# Mutating a nanobody against an XdhC-CoxI domain protein

The target was an XdhC-CoxI domain-containing protein from the Terrabacteria group.

Target sequence: MDQMQLIKRTLDIRKGGEKAALATIIRTKGSTPRKTGSRMIVFPCGRVEGTIGGGCGEAEVIEEAFQVIQTNTPSQKRVDLTKGLFYEDGGICGGIMDVFIEPI

Starting nanobody and initial reference, numbered sequentially: EVQLQASGGGLVQPGGSLRLSCAASGITLSGIPMSWYRQAPGKQREVVATILNEKYAFYQDSVEGRFTISRDMAKNTVYLQMNSLKPEDTAVYFCNALNIKHLGEEYWGQGTQVTVSS

Structure prediction before any mutation:
């Protein structure tokens, strides 16, 4: 999903009154799968649109997003990918990312 | 290997109740969001309720207060208690497991028909 599609999607979600959270990488250290500004929308069922890690560390962010949706309160999560997890496309996860998660 | 067996549908009058069950095998439900979806004739499949654990349950606005999602970890089973049923709840109901811990692998049960008619 490109950036314009994501922006439109978040506006549609807000207009429709759906519950969701937006996860944004706000800082990285080392060789992370995605860079600062990458975003992922998390829905209450756990489905996502976009990506922040290509599979790496996304479960941890999705779980935090559930709490953000439930509490309607932003959160920040540091995700350590240095344990050699794989990308969805077969690459190797690495680095550390700080993810800001906010209700839409 | 992973199987979800949904059951408990039926014909009921408006105001009635049904309890749907989804028994899982080949997967442990801990840390796995489990959802009930429904699809009415000519409509897109939509999520009705999701449970992750005792602290997280989410409901579609149209069913909140009437439906309760729950789970029994000993039986590896998720339930949907549906009270105060309305004709607009008529649909095929499907259970879903989304393994967010493993590449977002997704599993679906076969549907069970719920019909609310006077």

All structures and binding effects described here were predicted by computer rather than measured.

## Trial 1

Predicted affinity fell sharply from the reference after Thr50Ser, Asn96Asp, Lys101Thr and Leu103Phe. In the binder, Thr50 (CDR2) had rested against the target's Cys45 and Leu103 (CDR3) against its Glu88, while Asn96 and Lys101 only grazed the surface. The variant had no reliable docked position, leaving the cause unclear.

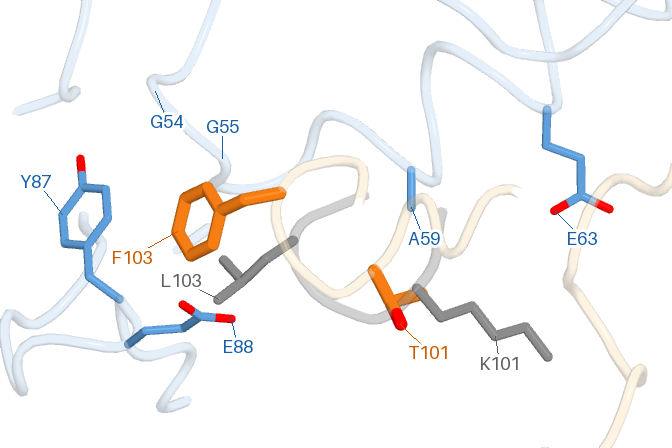
Leu103Phe and Lys101Thr near the target's Ala59, Glu63 and Glu88, with old side chains gray, new ones orange and target residues blue. In every panel, a dashed line is a polar contact in that particular model; a bond that most other predictions lack is treated as absent in the text.

## Trial 2

Lys55Ile (CDR2) and Leu98Gly (CDR3) produced much looser predicted binding than the reference. Lys55 had formed a backbone hydrogen bond with the target's Gln70, and Leu98 had covered its Gly46 and Arg47. No trustworthy complex emerged, but glycine, having no side chain, plausibly left that strand bare.

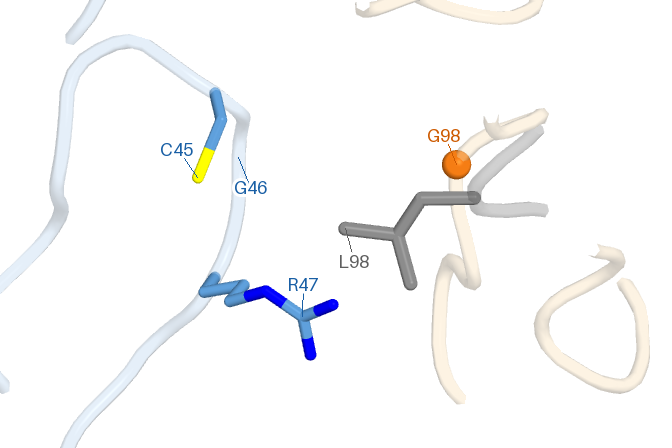
Leu98Gly by the target's Gly46 and Arg47, with the variant overlaid on the earlier pose.

## Trial 3

As a result of Phe58Tyr (CDR2) and Leu98Arg, the binder gained predicted affinity, and this variant became the reference. Tyr58 lay against the target's Lys19 and Pro44, as phenylalanine had. Arg98 still covered target Gly46 and Arg47, and added a hydrogen bond to the Cys45 backbone, which leucine's side chain cannot make.

The binder's Leu103 also settled against target Glu58 and Ile62. These gains apparently outweighed losing the hydrogen bond from binder Tyr37 and the salt bridge from binder Glu106, both to target Arg47.

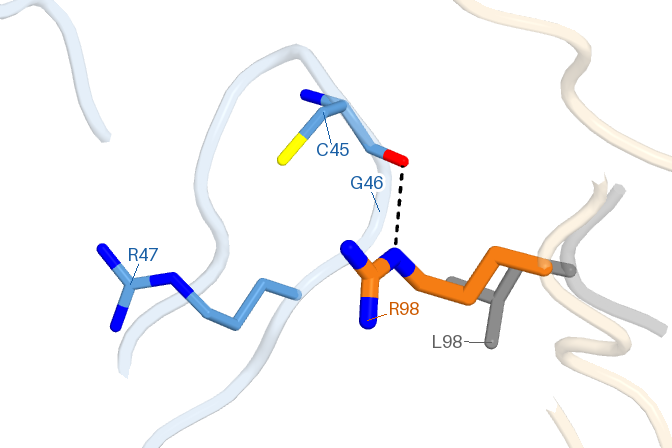
Leu98Arg beside the target's Cys45, Gly46 and Arg47.

## Trial 4

Modelled affinity dropped far below the reference with Tyr56Phe and Ala57Ile in CDR2 and His102Gly and Leu103Asn in CDR3. Lacking a hydroxyl, Phe56 lost tyrosine's hydrogen bond to the target's Pro44 backbone, though it stayed on Phe66. Polar Asn103 left target Glu58 and Ile62, and binder Arg98 came close to the like-charged target Arg47. Any of these could have hurt, whereas contacts at 57 and 102 were unchanged.

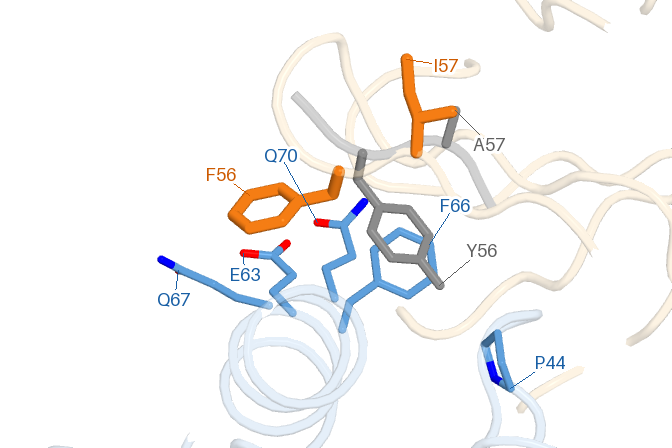
Tyr56Phe and Ala57Ile near the target's Pro44, Phe66 and Gln70.

## Trial 5

Compared with the reference, Pro33Ala, Thr50Ser, Leu52Asp and His102Val gave far weaker predicted binding. Pro33 (CDR1) and Leu52 (CDR2) had both leaned on the target's Phe66. The variant could not be placed with confidence, though a charged aspartate would be a poor partner for that hydrophobic ring.

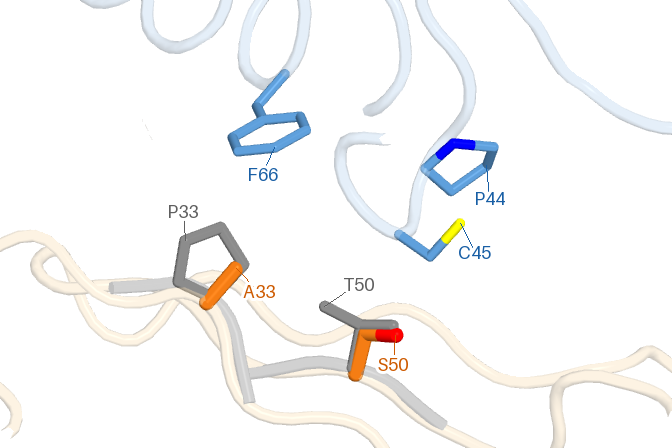
Thr50Ser and Pro33Ala near the target's Cys45 and Phe66, with the variant overlaid on the earlier pose.

## Trial 6

Pro33Ser and Tyr56His cost the binder a great deal of predicted affinity. Ser33 traded packing on the target's Phe66 for a hydrogen bond to its Cys45 backbone. The shorter His56 still touched Phe66 but lost the Pro44 hydrogen bond and the Gln70 contact. More polar side chains may have suited this patch poorly.

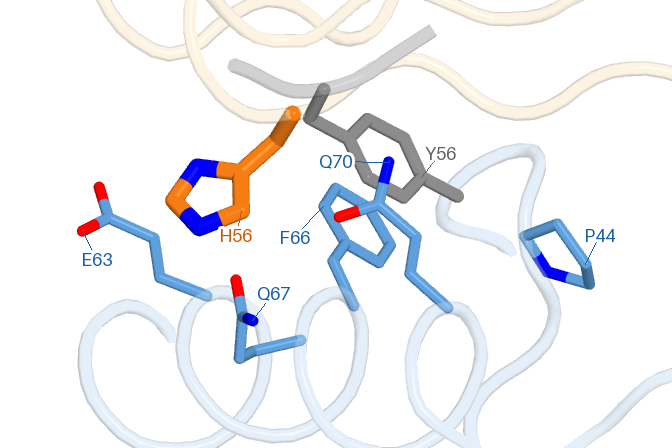
Tyr56His among the target's Pro44, Phe66, Gln67 and Gln70.

## Trial 7

Computed affinity decreased steeply following Pro33Asn, Leu52Gly, Arg98Leu and Lys101Asp. Asn33 still met the target's Phe66, but Gly52 hardly reached it, and Leu98 gave up the Cys45 hydrogen bond. The binder shifted, regaining its Glu106 salt bridge while pulling Leu103 off target Glu58 and Ile62. Thinner cover over Phe66 was one plausible cause.

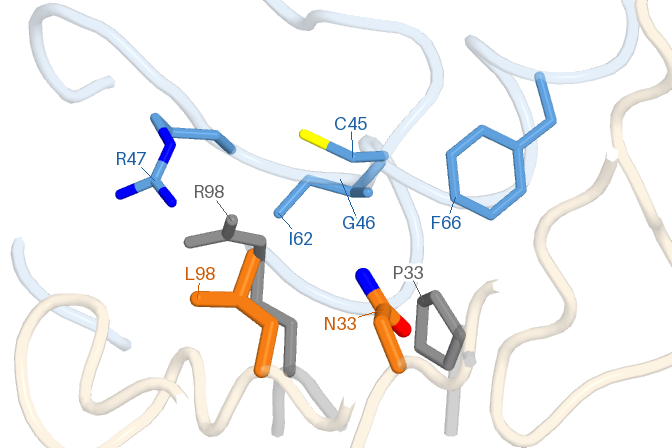
Arg98Leu and Pro33Asn near the target's Cys45, Arg47 and Phe66.

## Trial 8

Tyr56Phe with Arg98Tyr was predicted to bind far more loosely than the reference. Phe56 left the target's Phe66 and Gln70 for Gln67, while Tyr98 stayed on Gly46 and Arg47. Both positions lost their hydrogen bonds to the target backbone, and binder Leu103 lost its packing. The return of the binder's Glu106 salt bridge apparently could not compensate.

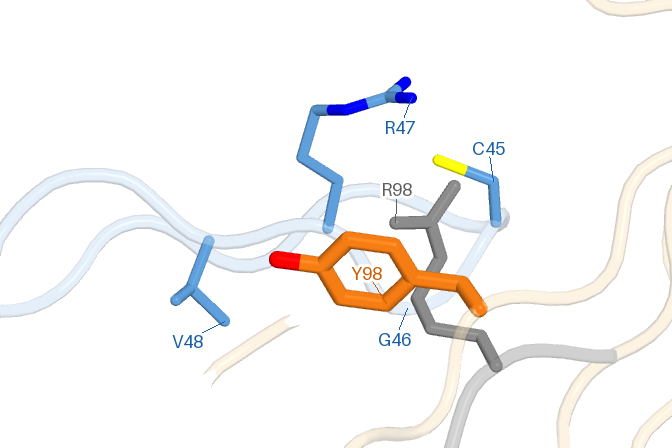
Arg98Tyr against the target's Cys45, Gly46, Arg47 and Val48.

## Trial 9

With Pro33Val, Leu52Phe, Ala57Ile and Gly104Asn, predicted affinity was gained, making this the new reference. Val33 and Phe52 kept their predecessors' contacts with the target's Phe66 and extended to its Cys45 and Glu63, respectively. Ile57 retained alanine's backbone hydrogen bond to target Gln70, and Asn104 (CDR3) made no lasting contact. Fuller hydrophobic packing around Phe66 was the likeliest explanation, although no mutation was tested alone.

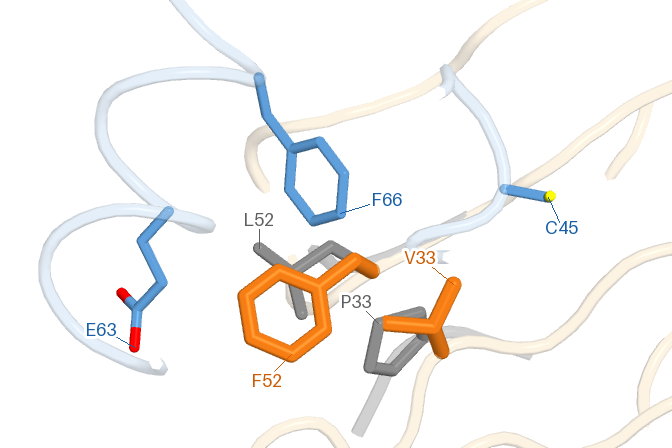
Leu52Phe and Pro33Val around the target's Cys45, Glu63 and Phe66.

## Trial 10

Predicted affinity held roughly level after Thr50Ser, Phe52Tyr, Tyr56Phe and Arg98Leu, so the reference stayed. Ser50 loosened its contact with the target's Cys45, and binder positions 56, 57 and 98 lost their hydrogen bonds. In exchange, Tyr52 hydrogen-bonded to target Glu63, and binder Tyr37 and Glu106 re-engaged target Arg47. The changes seemed to cancel, with both aromatic rings still on Phe66.

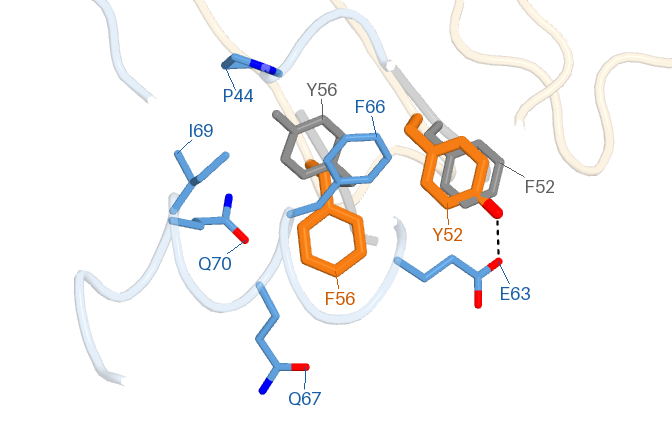
Tyr56Phe and Phe52Tyr near the target's Pro44, Glu63 and Phe66.

## Trial 11

Thr50Tyr, Phe52His, Tyr58Ile and Lys101Ile weakened modelled binding relative to the reference. Tyr50 added packing on the target's Pro44, and His52 a hydrogen bond to its Glu63. However, Ile58 abandoned target Lys19, Pro44 and Ile69 for Gln70, while binder Arg98 lost its hydrogen bond and neared the positive Arg47. Those setbacks probably dominated.

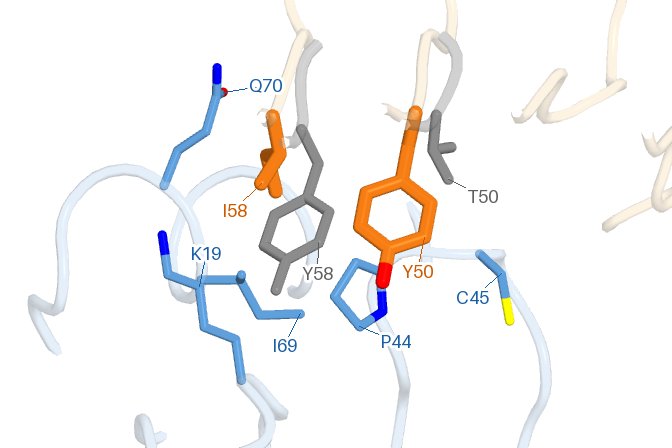
Tyr58Ile and Thr50Tyr near the target's Lys19, Pro44, Cys45 and Gln70.

## Trial 12

Lys55Ser and Lys101Arg brought neither a clear gain nor a clear loss in predicted affinity, and were not kept. Ser55 only brushed the target, as Lys55 had in this reference. Arg101 turned a glancing contact with target Ala59 into real packing and formed a salt bridge with Glu63. Such bridges often add little when water competes for the charges.

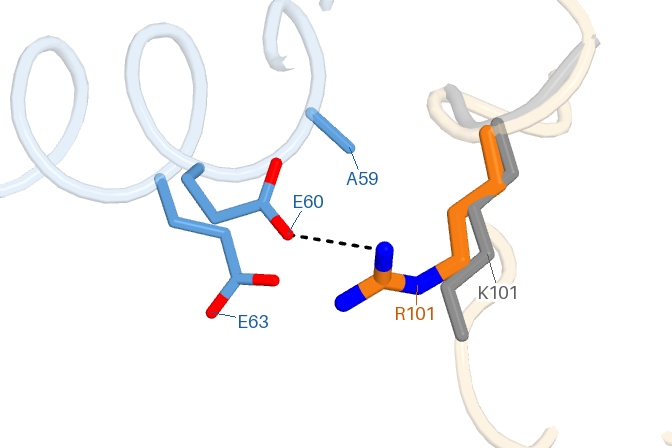
Lys101Arg beside the target's Ala59, Glu60 and Glu63.

## Trial 13

Computed affinity was about maintained with Phe52Tyr and Tyr58Met, leaving the reference in place. Tyr52 again kept its packing and added a hydrogen bond to the target's Glu63. Met58 held on to target Pro44 but not Lys19 or Ile69, and binder Ile57 lost its bond to Gln70. The gain may have offset these losses.

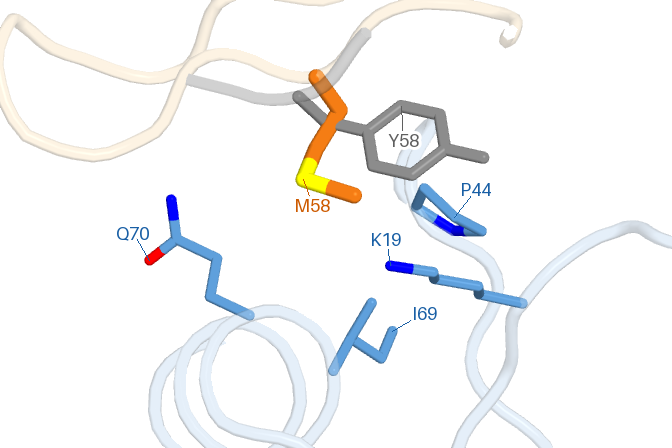
Tyr58Met near the target's Lys19, Pro44 and Ile69.

## Trial 14

Against the reference, Phe52His and Tyr56Ile produced looser predicted binding. His52 stayed on the target's Phe66 and hydrogen-bonded to Glu63. Ile56 touched only Phe66, giving up Pro44 and Gln70. Its shorter reach was a likely cause, though histidine's smaller, more polar ring may have contributed.

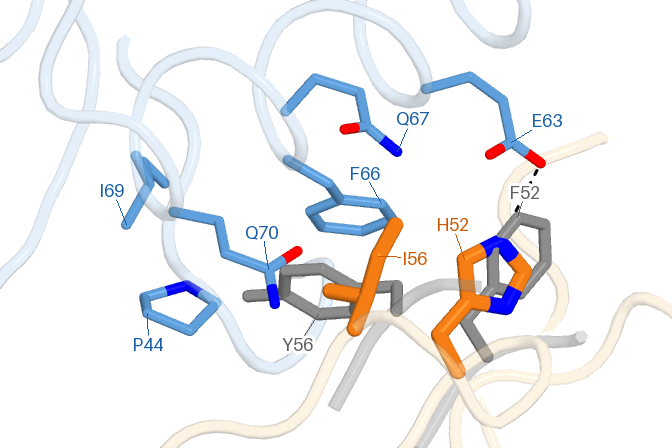
Tyr56Ile and Phe52His near the target's Pro44, Glu63, Phe66 and Gln70.

## Trial 15

As a result of Phe52Leu, Tyr56Ala, Ile57Ser and Ile100Leu, predicted affinity was lost. The binder shifted, and its positions 33, 52 and 56 all came off the target's Phe66. Ser57 lost the Gln70 bond, and Leu100 (CDR3) merely skimmed target Ala59, where isoleucine had also engaged Ile62 and Glu63. New contacts from binder Thr50 to Pro44 and Phe66 apparently could not replace all this.

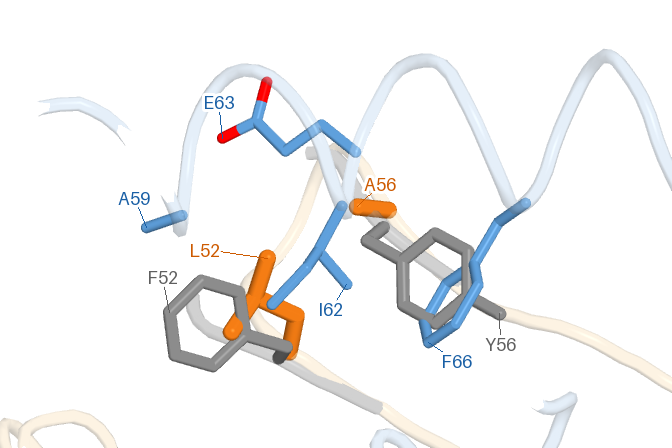
Tyr56Ala and Phe52Leu near the target's Glu63 and Phe66, with the old binder overlaid on the new pose.

## Trial 16

Modelled affinity fell far short of the reference following Tyr58Ile and Arg98Gly. Ile58 kept the target's Pro44 and Ile69 but exchanged Lys19 for Gln70. Gly98 lost all steady contact with the stretch from Cys45 to Arg47. Together with trial 2, this suggested that position 98 needed a side chain.

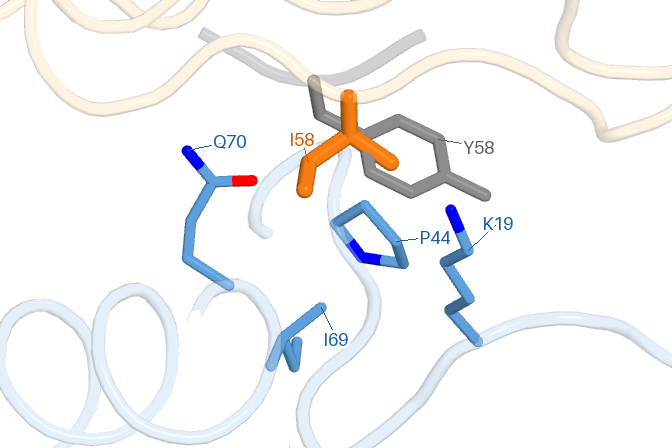
Tyr58Ile among the target's Lys19, Pro44, Ile69 and Gln70.

## Trial 17

Tyr56Phe, Asn99Asp, Lys101Arg and His102Gly gave predicted binding equivalent to the reference and were not carried forward. Phe56 lost its hydrogen bond but preserved tyrosine's packing on the target's Pro44, Phe66 and Gln70, suggesting that the ring mattered more than the hydroxyl here. The mutated CDR3 residues made little or no contact, while binder Asn104 gained a hydrogen bond to the target's Gly46 backbone.

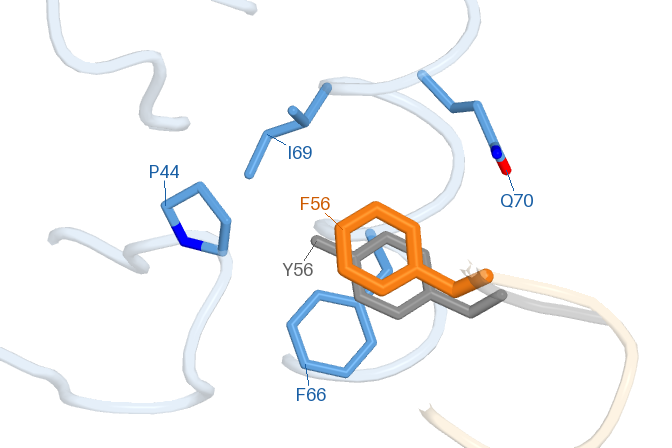
Tyr56Phe against the target's Pro44, Phe66 and Gln70.

## Trial 18

With Tyr56Val and Lys101Leu, much predicted affinity was lost. Val56 made a backbone hydrogen bond to the target's Gln70, but lost tyrosine's packing and its bond to Pro44. Leu101's closer fit against target Ala59 apparently could not make up for the missing ring.

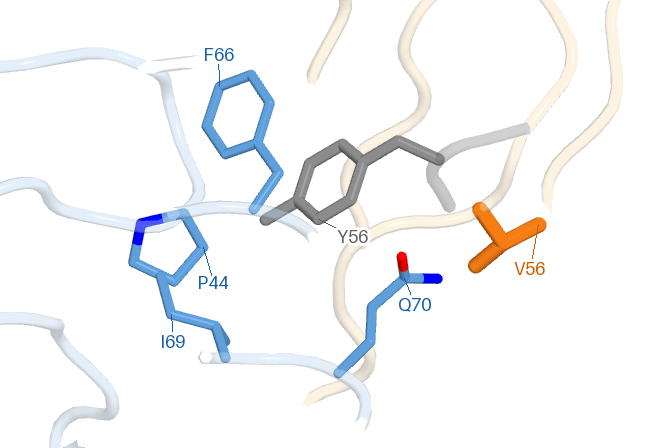
Tyr56Val near the target's Pro44, Phe66 and Gln70.

## What the predictions favored

The best design came from trial 9 and carried Pro33Val, Leu52Phe, Ala57Ile, Phe58Tyr, Leu98Arg and Gly104Asn. It was predicted to bind better than the starting nanobody, through a confidently modelled interface.

Final sequence: EVQLQASGGGLVQPGGSLRLSCAASGITLSGIVMSWYRQAPGKQREVVATIFNEKYIYYQDSVEGRFTISRDMAKNTVYLQMNSLKPEDTAVYFCNARNIKHLNEEYWGQGTQVTVSS

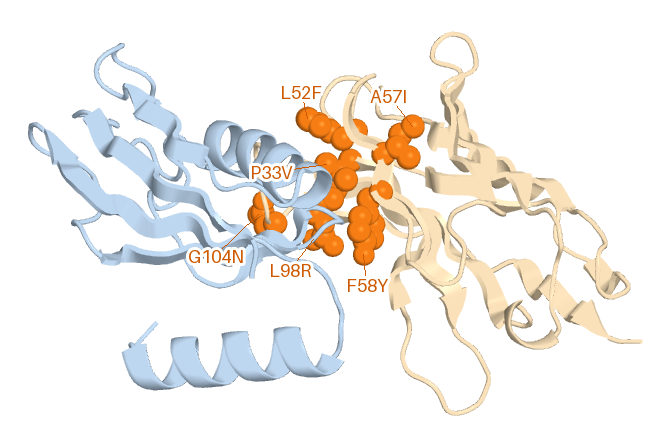
The final complex, with the target pale blue, the binder pale orange and side chains changed from the start as orange spheres.

The predictions favored hydrophobic cover around the target's Phe66: valine at binder position 33, phenylalanine or tyrosine at 52, and a large aromatic ring at 56. Tyr56 was the safest choice and also hydrogen-bonded to the target's Pro44 backbone. Phenylalanine there was tolerated only in variants that already had Val33 and an aromatic 52.

Along the target's Cys45 to Arg47, the predictions favored a long side chain at binder position 98, with arginine offering both packing and a hydrogen bond, and leucine a workable alternative. Around this core, binder Thr50 met Cys45, Tyr58 spanned Lys19, Pro44 and Ile69, and Ile100 and Leu103 covered Ile62. The binder's Ile57 backbone held Gln70, and its framework Asp61 paired with Lys19.

Mutations always came in groups, so the warnings are inferences. The predictions argued against glycine at 98, small or charged residues at 52, histidine or aliphatic residues at 56, and isoleucine at 58. Extra polar bonds to the target's Glu63 never came with a clear gain, and seemed no substitute for packing around Phe66.